# Mutating a nanobody against a bacterial nucleotidyltransferase domain-containing protein

The starting design is a nanobody (VHH) that sits across strands and neighbouring helices of a bacterial nucleotidyltransferase domain-containing protein, using all three CDR loops and part of its framework.

Target: MASQFGLDASVIHRIRETLAGFPEIRRAVLYGSRAKGDFRPGSDIDLTLDTEGDTSLGFLYRVMEAIEELDLIYSFDISLFAHIENENLIEHIERVGVAFYHAETFAAEQAEKGRRLIYSEQSYQSEA

Starting design: EVQLVESGGGLVQAGGSLRLSCVASGITIGNKWMAWYRQPPGNERDWVATILSRGTLYADSVKGRFTVSRDNAKNTLYLQMNSLEPEDTATYYCWDARNRIWGQGTLVTVSS

Modelled complex:
Amino acid sequence: MASQFGLDASVIHRIRETLAGFPEIRRAVLYGSRAKGDFRPGSDIDLTLDTEGDTSLGFLYRVMEAIEELDLIYSFDISLFAHIENENLIEHIERVGVAFYHAETFAAEQAEKGRRLIYSEQSYQSEA
Amino acid sequence: EVQLVESGGGLVQAGGSLRLSCVASGITIGNKWMAWYRQPPGNERDWVATILSRGTLYADSVKGRFTVSRDNAKNTLYLQMNSLEPEDTATYYCWDARNRIWGQGTLVTVSS
Repeated sequence: MASQFGLDASVIHRIRETLAGFPEIRRAVLYGSRAKGDFRPGSDIDLTLDTEGDTSLGFLYRVMEAIEELDLIYSFDISLFAHIENENLIEHIERVGVAFYHAETFAAEQAEKGRRLIYSEQSYQSEA
Repeated sequence: EVQLVESGGGLVQAGGSLRLSCVASGITIGNKWMAWYRQPPGNERDWVATILSRGTLYADSVKGRFTVSRDNAKNTLYLQMNSLEPEDTATYYCWDARNRIWGQGTLVTVSS
């Protein structure tokens, strides 16, 4: 299985699926060692989010809680990009950040998958 | 104060091309996380493309036809739109992720 960022495709998909459960999250950018390619097996998954609407600390905690429910072995560092005050961190993200999740791209992929499933079910029912 | 100003919109026939510009002031656009959106008449704003220093992503509906680029000497983000279709008719906005700021938009009308 091809890995990206030192993560299995299934791990990546589960994280993206969890983020997709929050409509306020429009994009997530991966940074840090996994984005640079100098990660170790135990390296954090560093994500910063671009969001719409009112995003409180409570919102961020709910996102982190949903990620914890995945019961993955990785540690996550999750932030809201617009709220980061550390200029060195902002510059790092801008320099090395890679797209991890886009709501619109993920939604289109899931819609295509759903169409295939519905077609497959209709074929079975048709033949049964 | 950060400002984004779009220009380059207009009327074009299907199959034609346009290049949109987004001039920034108050920031240097360099390697910043930026995007293009569009709002078709009477519809919600749709994502078109995102540019990061390490890559560019496109909505499926524009992939292969639109290209995002930057000219750092002019502090300008571009959207090159080729093979335009009537469905591309919209007001186009550039957007800056850090400051969460939109431009005023530039209207593109594609006639059949």

On the strands, binder Trp33 lies against target Arg27, Val29 and Asp50, while binder Leu52 covers target Val29, Val98 and Ala99. CDR1 also meets target Glu94, CDR3 reaches target Phe81 and Ala82, and the framework touches target His102. Numbering is sequential along each chain and follows no antibody scheme.

All structures and outcomes here come from computation, with no affinity measured. Each round mutates the best binder so far, called the template, and is compared with it.

## Round 1: Leu52Ile

Leu52Ile in CDR2 makes predicted affinity fall sharply. Leucine rests on target Val29, Val98 and Ala99, whereas the variant cannot be placed reliably. Isoleucine is similarly hydrophobic but branches closer to the backbone, suggesting that shape matters here.

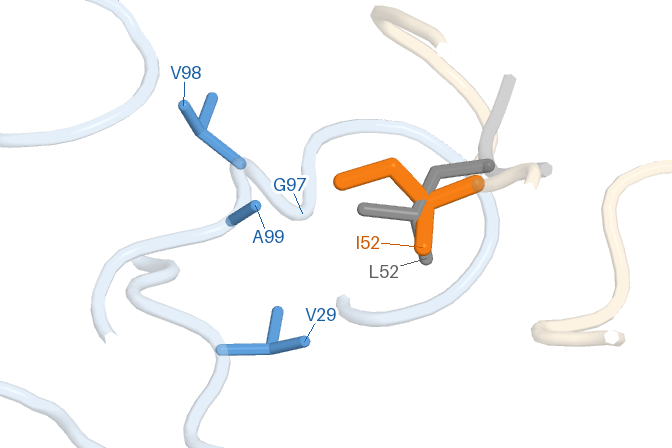
Leu52Ile beside target Val29, Val98 and Ala99, with the old side chain gray, the new one orange and target residues blue. Each close-up shows one of several predicted models, with close polar atoms joined by dashes; the text follows the consensus of the predictions, so the two can differ.

## Round 2: Leu52Met and Ser53Leu

Together, Leu52Met and Ser53Leu score far below the template. No dependable pose emerges. Flexible methionine replaces the packed leucine, and a hydrocarbon replaces the serine that hydrogen-bonds to the backbone of target Glu94 and Arg95. Either could be responsible.

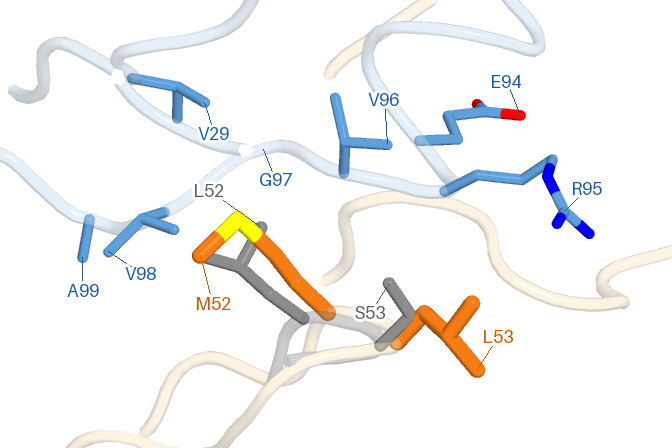
Leu52Met and Ser53Leu near target Val29, Glu94, Arg95 and Val98.

## Round 3: Ser53Asn

Ser53Asn in CDR2 is expected to help, and it enters the template. Serine hydrogen-bonds to the backbone of target Glu94 and Arg95, while asparagine bonds only to that of Arg95. Its longer amide may offer better geometry, but the contacts alone do not explain the gain.

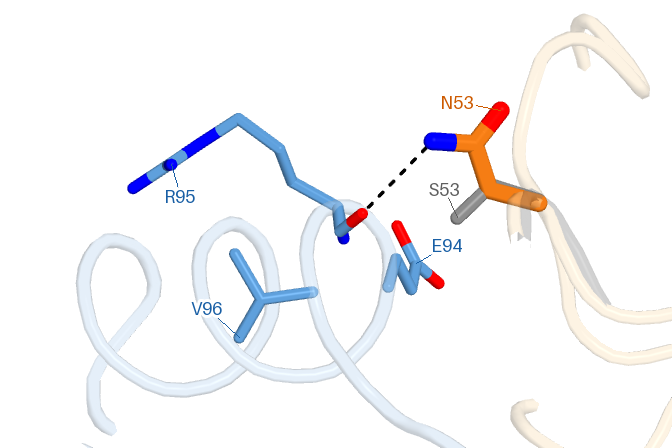
Ser53Asn beside target Glu94, Arg95 and Val96.

## Round 4: Leu52Tyr

With Leu52Tyr, the design is much less likely to bind, by the model. Tyrosine still touches target Val29 and Ala99 and adds a hydrogen bond to target His102, but loses target Val98. The new bond apparently cannot make up for a poorer fit to the hydrophobic patch.

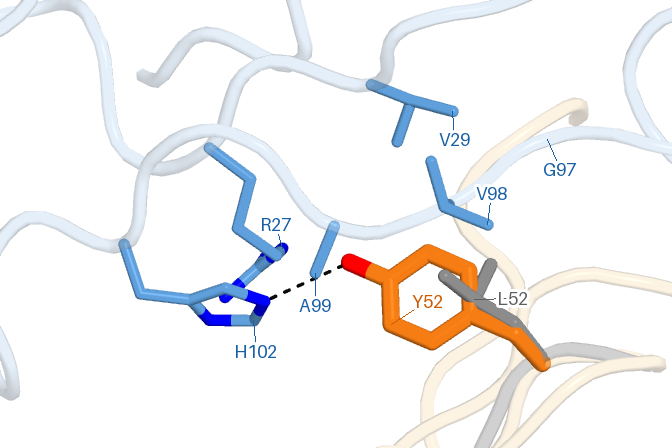
Leu52Tyr among target Val29, Val98, Ala99 and His102.

## Round 5: Leu52Gly and Ala97Arg

Combining Leu52Gly with Ala97Arg is expected to give a far weaker binder. The pose becomes uncertain. Glycine removes leucine's packing surface, while in CDR3 a long, charged side chain replaces the methyl group against target Phe81. Their effects cannot be separated.

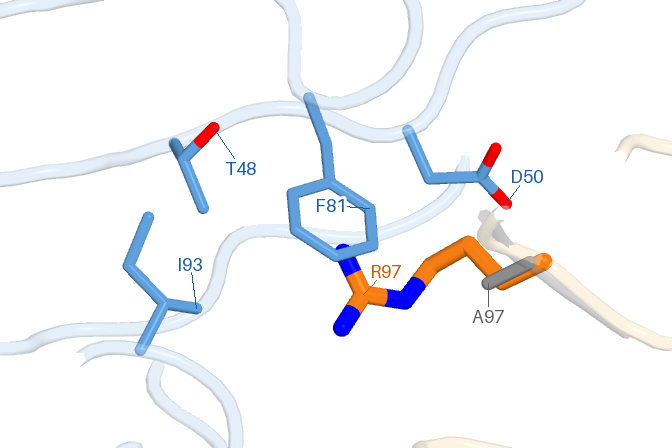
Ala97Arg near target Asp50 and Phe81, with the variant laid onto the earlier design's pose.

## Round 6: Arg54Asn

Arg54Asn in CDR2 scores about level with the template, which keeps arginine. Arginine hydrogen-bonds to the backbone of target Ala35 and Val96 and leans on target Val96 and Val98. Asparagine gives up that packing but bonds to the backbone of target Arg95, Val96 and Gly97, so positive charge seems dispensable here.

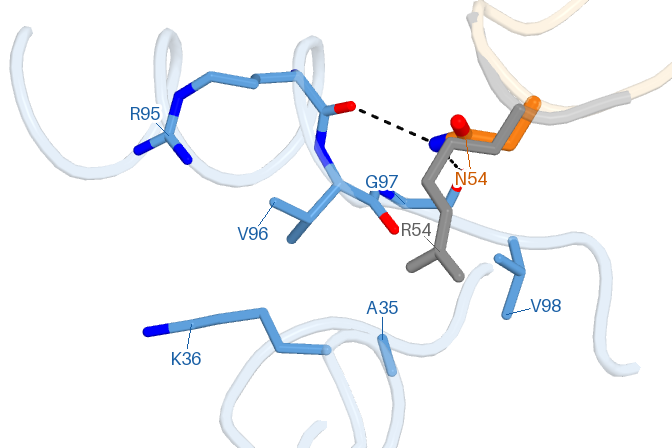
Arg54Asn with target Ala35 and Arg95 through Val98.

## Round 7: Trp95Asp

Predicted affinity falls steeply with Trp95Asp in CDR3. Tryptophan lies against target Asp50, and the variant has no convincing placement. Losing a broad ring and putting a negative charge near another are both plausible causes.

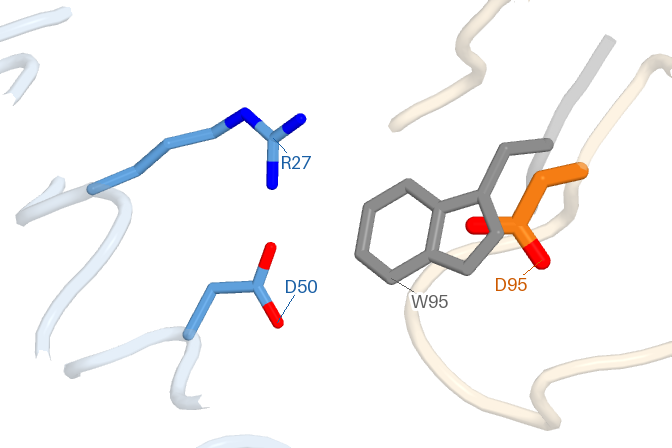
Trp95Asp near target Arg27 and Asp50.

## Round 8: Trp33Arg

Trp33Arg in CDR1 is expected to hurt badly. Tryptophan spans target Arg27, Val29, Asp50 and Phe81, and with arginine the model settles on no reliable complex. A narrow, charged side chain probably cannot cover this mixed surface as the flat ring does.

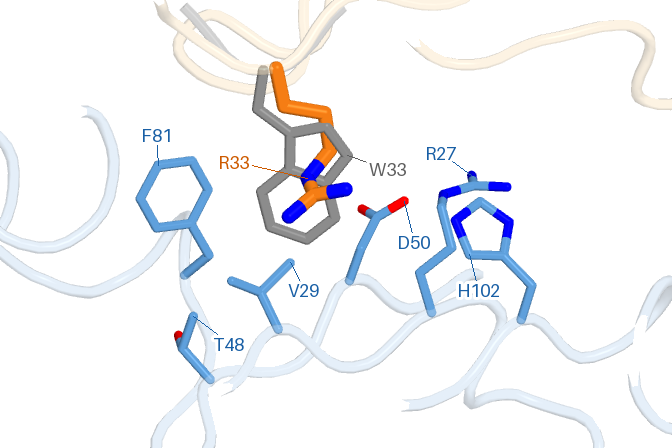
Trp33Arg near target Arg27, Val29, Asp50 and Phe81, with the variant superposed on the earlier pose.

## Round 9: Arg54Leu

Arg54Leu scores below the template. Leucine preserves the packing against target Val96 and Val98 but loses the backbone hydrogen bonds, although binder Trp47 gains a bond to target His102. Since asparagine is tolerated, hydrogen bonding appears to matter more than packing at this position.

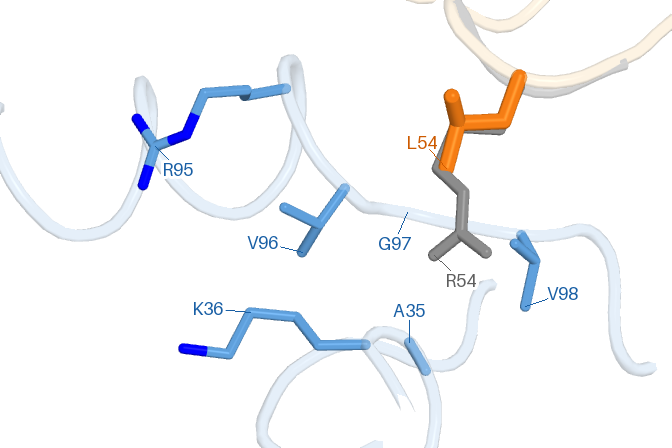
Arg54Leu beside target Ala35, Val96 and Val98.

## Round 10: Arg54Phe and Arg100Tyr

By the model, Arg54Phe with Arg100Tyr makes binding far less likely. The variant's position is unresolved. Phenylalanine's side chain cannot supply binder Arg54's hydrogen bonds, and tyrosine cannot reproduce the salt bridge from CDR3 Arg100 to target Asp50. Both losses may contribute.

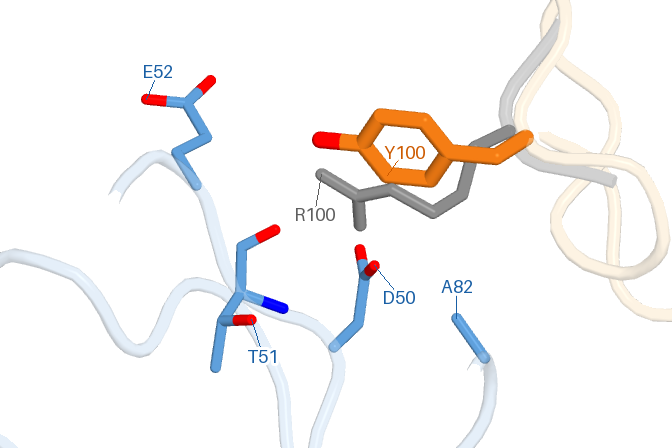
Arg100Tyr near target Asp50, Thr51 and Ala82, with the variant laid onto the earlier pose.

## Round 11: Arg98Thr and Arg100His

The CDR3 pair Arg98Thr and Arg100His scores far below the template. Binder Arg98 originally touches target Phe81 and Ile90 and bonds to the backbone of target Ala82 and Ile84, but threonine makes no lasting contact. The nanobody adopts a different pose, with its His100 at target Ala20 and Phe106 instead of Asp50. One or both arginines may help set the orientation.

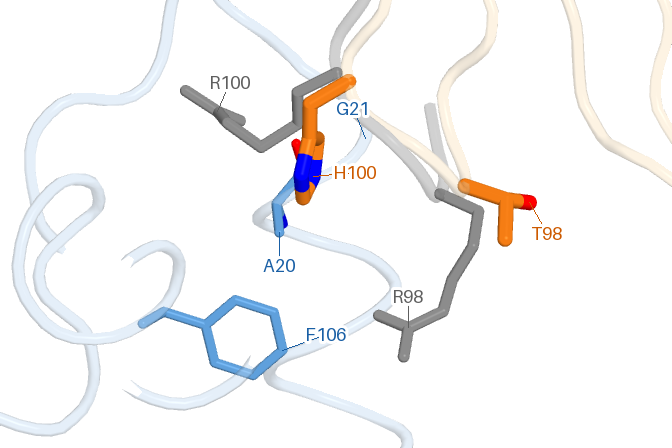
Arg98Thr and Arg100His with target Ala20, Gly21 and Phe106, the old binder laid onto the new pose.

## Round 12: Asn53Arg

Asn53Arg is expected to produce a much weaker binder. Asparagine bonds to the backbone of target Arg95, whereas the variant lacks a trustworthy pose. Arginine may be too long for this spot, or be repelled by that target arginine.

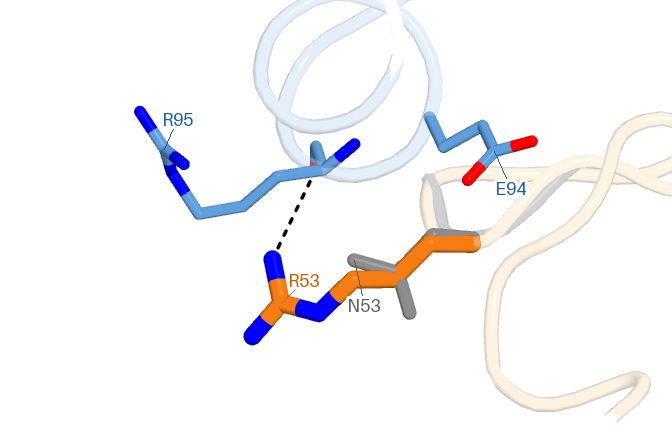
Asn53Arg beside target Glu94 and Arg95.

## Round 13: Leu52Phe and Asn53Ser

Pairing Leu52Phe with Asn53Ser brings a large fall in predicted affinity. The model cannot dock this variant with confidence. A rigid ring replaces leucine at the hydrophobic patch, and the return to serine undoes round 3, so both mutations are suspect.

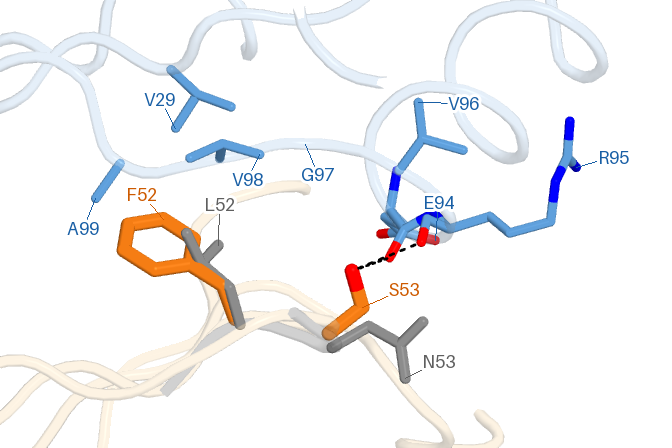
Leu52Phe and Asn53Ser near target Val29, Arg95, Val98 and Ala99.

## Round 14: Arg100Met

Arg100Met is expected to hurt greatly. Arginine forms a salt bridge with target Asp50, bonds to the backbone of target Thr51 and touches target Ala82. Methionine, long but neutral, yields no clear pose, suggesting that this template relies on arginine's charged, hydrogen-bonding tip.

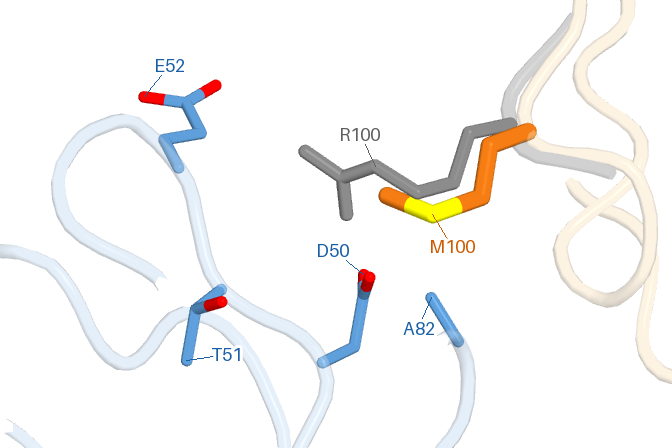
Arg100Met near target Asp50, Thr51 and Ala82, with the variant superposed on the earlier pose.

## Round 15: Lys32Arg and Asn99Ser

Predicted affinity rises with Lys32Arg and Asn99Ser, and both are carried forward. In CDR1, Arg32 stays against target Glu94 without lysine's salt bridge. Binder Arg98 now pairs with that glutamate and leaves target Phe81. CDR3 position 99 has no consistent target contact before or after, but could influence loop shape, so neither mutation can take sole credit.

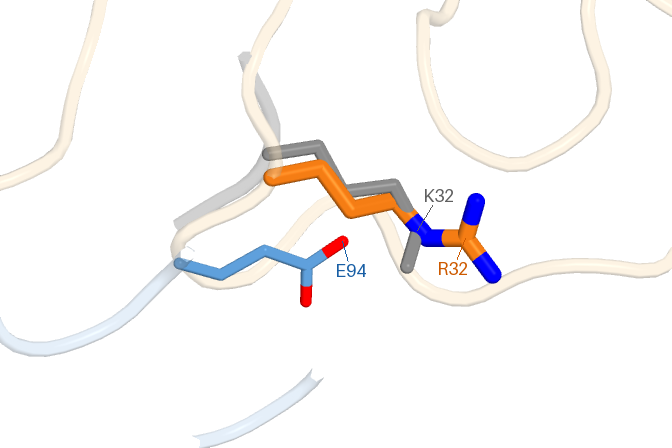
Lys32Arg beside target Glu94.

## Round 16: Leu52Phe

On its own, Leu52Phe scores below the new template. Like tyrosine, phenylalanine keeps target Val29 and Ala99 but loses target Val98. A flat ring seems to match this patch less well than leucine's forked end.

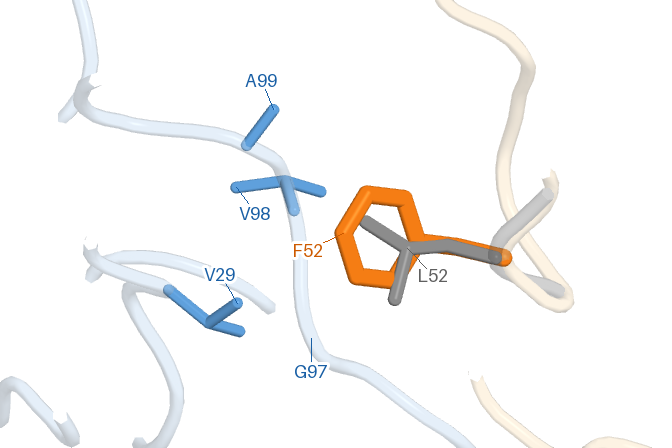
Leu52Phe with target Val29, Val98 and Ala99.

## Round 17: Leu52Trp and Leu57Ala

The design with Leu52Trp and Leu57Ala is far less likely to bind, by the model. Tryptophan retains target Ala99 and bonds to the backbone of target Gly97, but leaves target Val29 and Val98. Binder Ala57 keeps target His102 while losing target Ala99, and binder Trp33 comes off target Asp50. The bulky ring may disturb the seating, though its effect is not isolated.

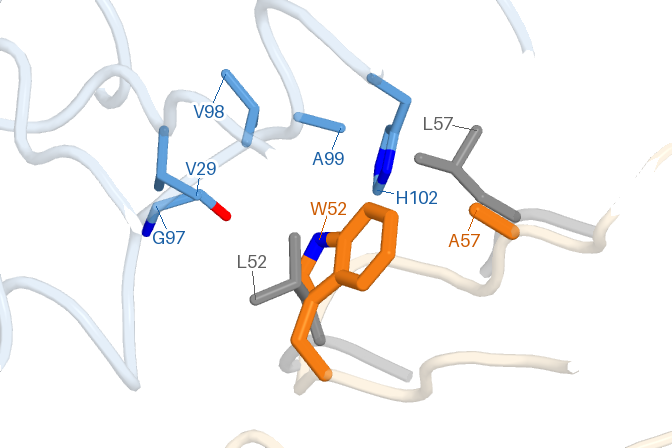
Leu52Trp and Leu57Ala near target Val29, Val98, Ala99 and His102.

## Round 18: Leu57Val

Leu57Val in CDR2 is expected to make a stronger binder and joins the template. Valine lets go of target Ala99 but stays against target His102. Elsewhere, binder Trp47 reaches target Arg27, binder Thr50 hydrogen-bonds to target His102, and binder Arg98 gains a salt bridge with target Glu87. The shorter side chain may let the surfaces settle closer.

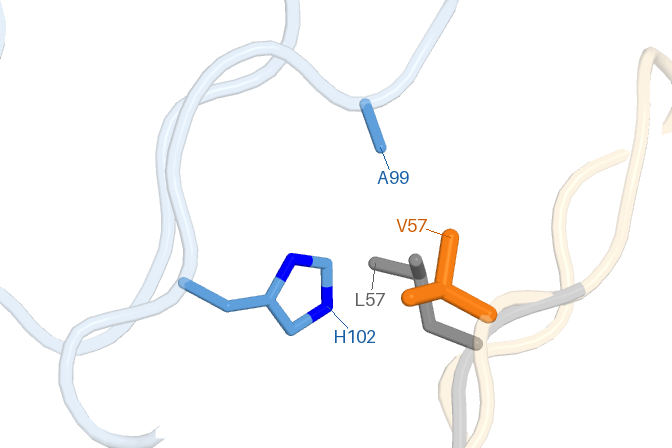
Leu57Val beside target Ala99 and His102.

## The design with Lys32Arg, Ser53Asn, Leu57Val and Asn99Ser

The best design overall comes from round 18. It scores far above the start and has a confidently predicted interface.

Final design: EVQLVESGGGLVQAGGSLRLSCVASGITIGNRWMAWYRQPPGNERDWVATILNRGTVYADSVKGRFTVSRDNAKNTLYLQMNSLEPEDTATYYCWDARSRIWGQGTLVTVSS

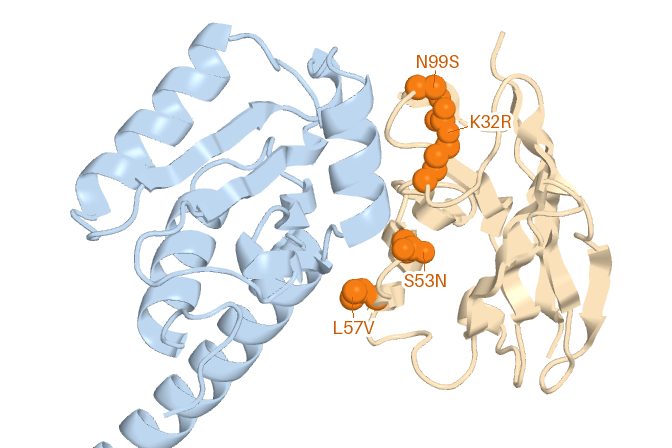
The whole final complex, with the target pale blue, the binder pale orange and side chains that differ from the start as orange spheres.

## What this target wants from a binder

The predictions favor a closely fitted core on the target's strands: binder Trp33 and Trp95 around target Asp50, and binder Leu52 on target Val29, Val98 and Ala99. Beside it, they favor hydrogen bonds to the target's backbone, from asparagine at binder position 53 and arginine or asparagine at 54, with compact valine at 57 against target His102.

In CDR3, they favor keeping Arg98, which ends up paired with target Glu87 and Glu94, and Arg100. The latter touches only target Ala82 in the final model, so its earlier salt bridge may not be its whole role. Binder Arg32 and Ser99 are supported only as a pair.

The changes to avoid in the binder, by the model, are isoleucine or aromatic rings at 52, arginine at 53, a purely hydrophobic side chain at 54, charged replacements for Trp33 or Trp95, and loss of Arg100.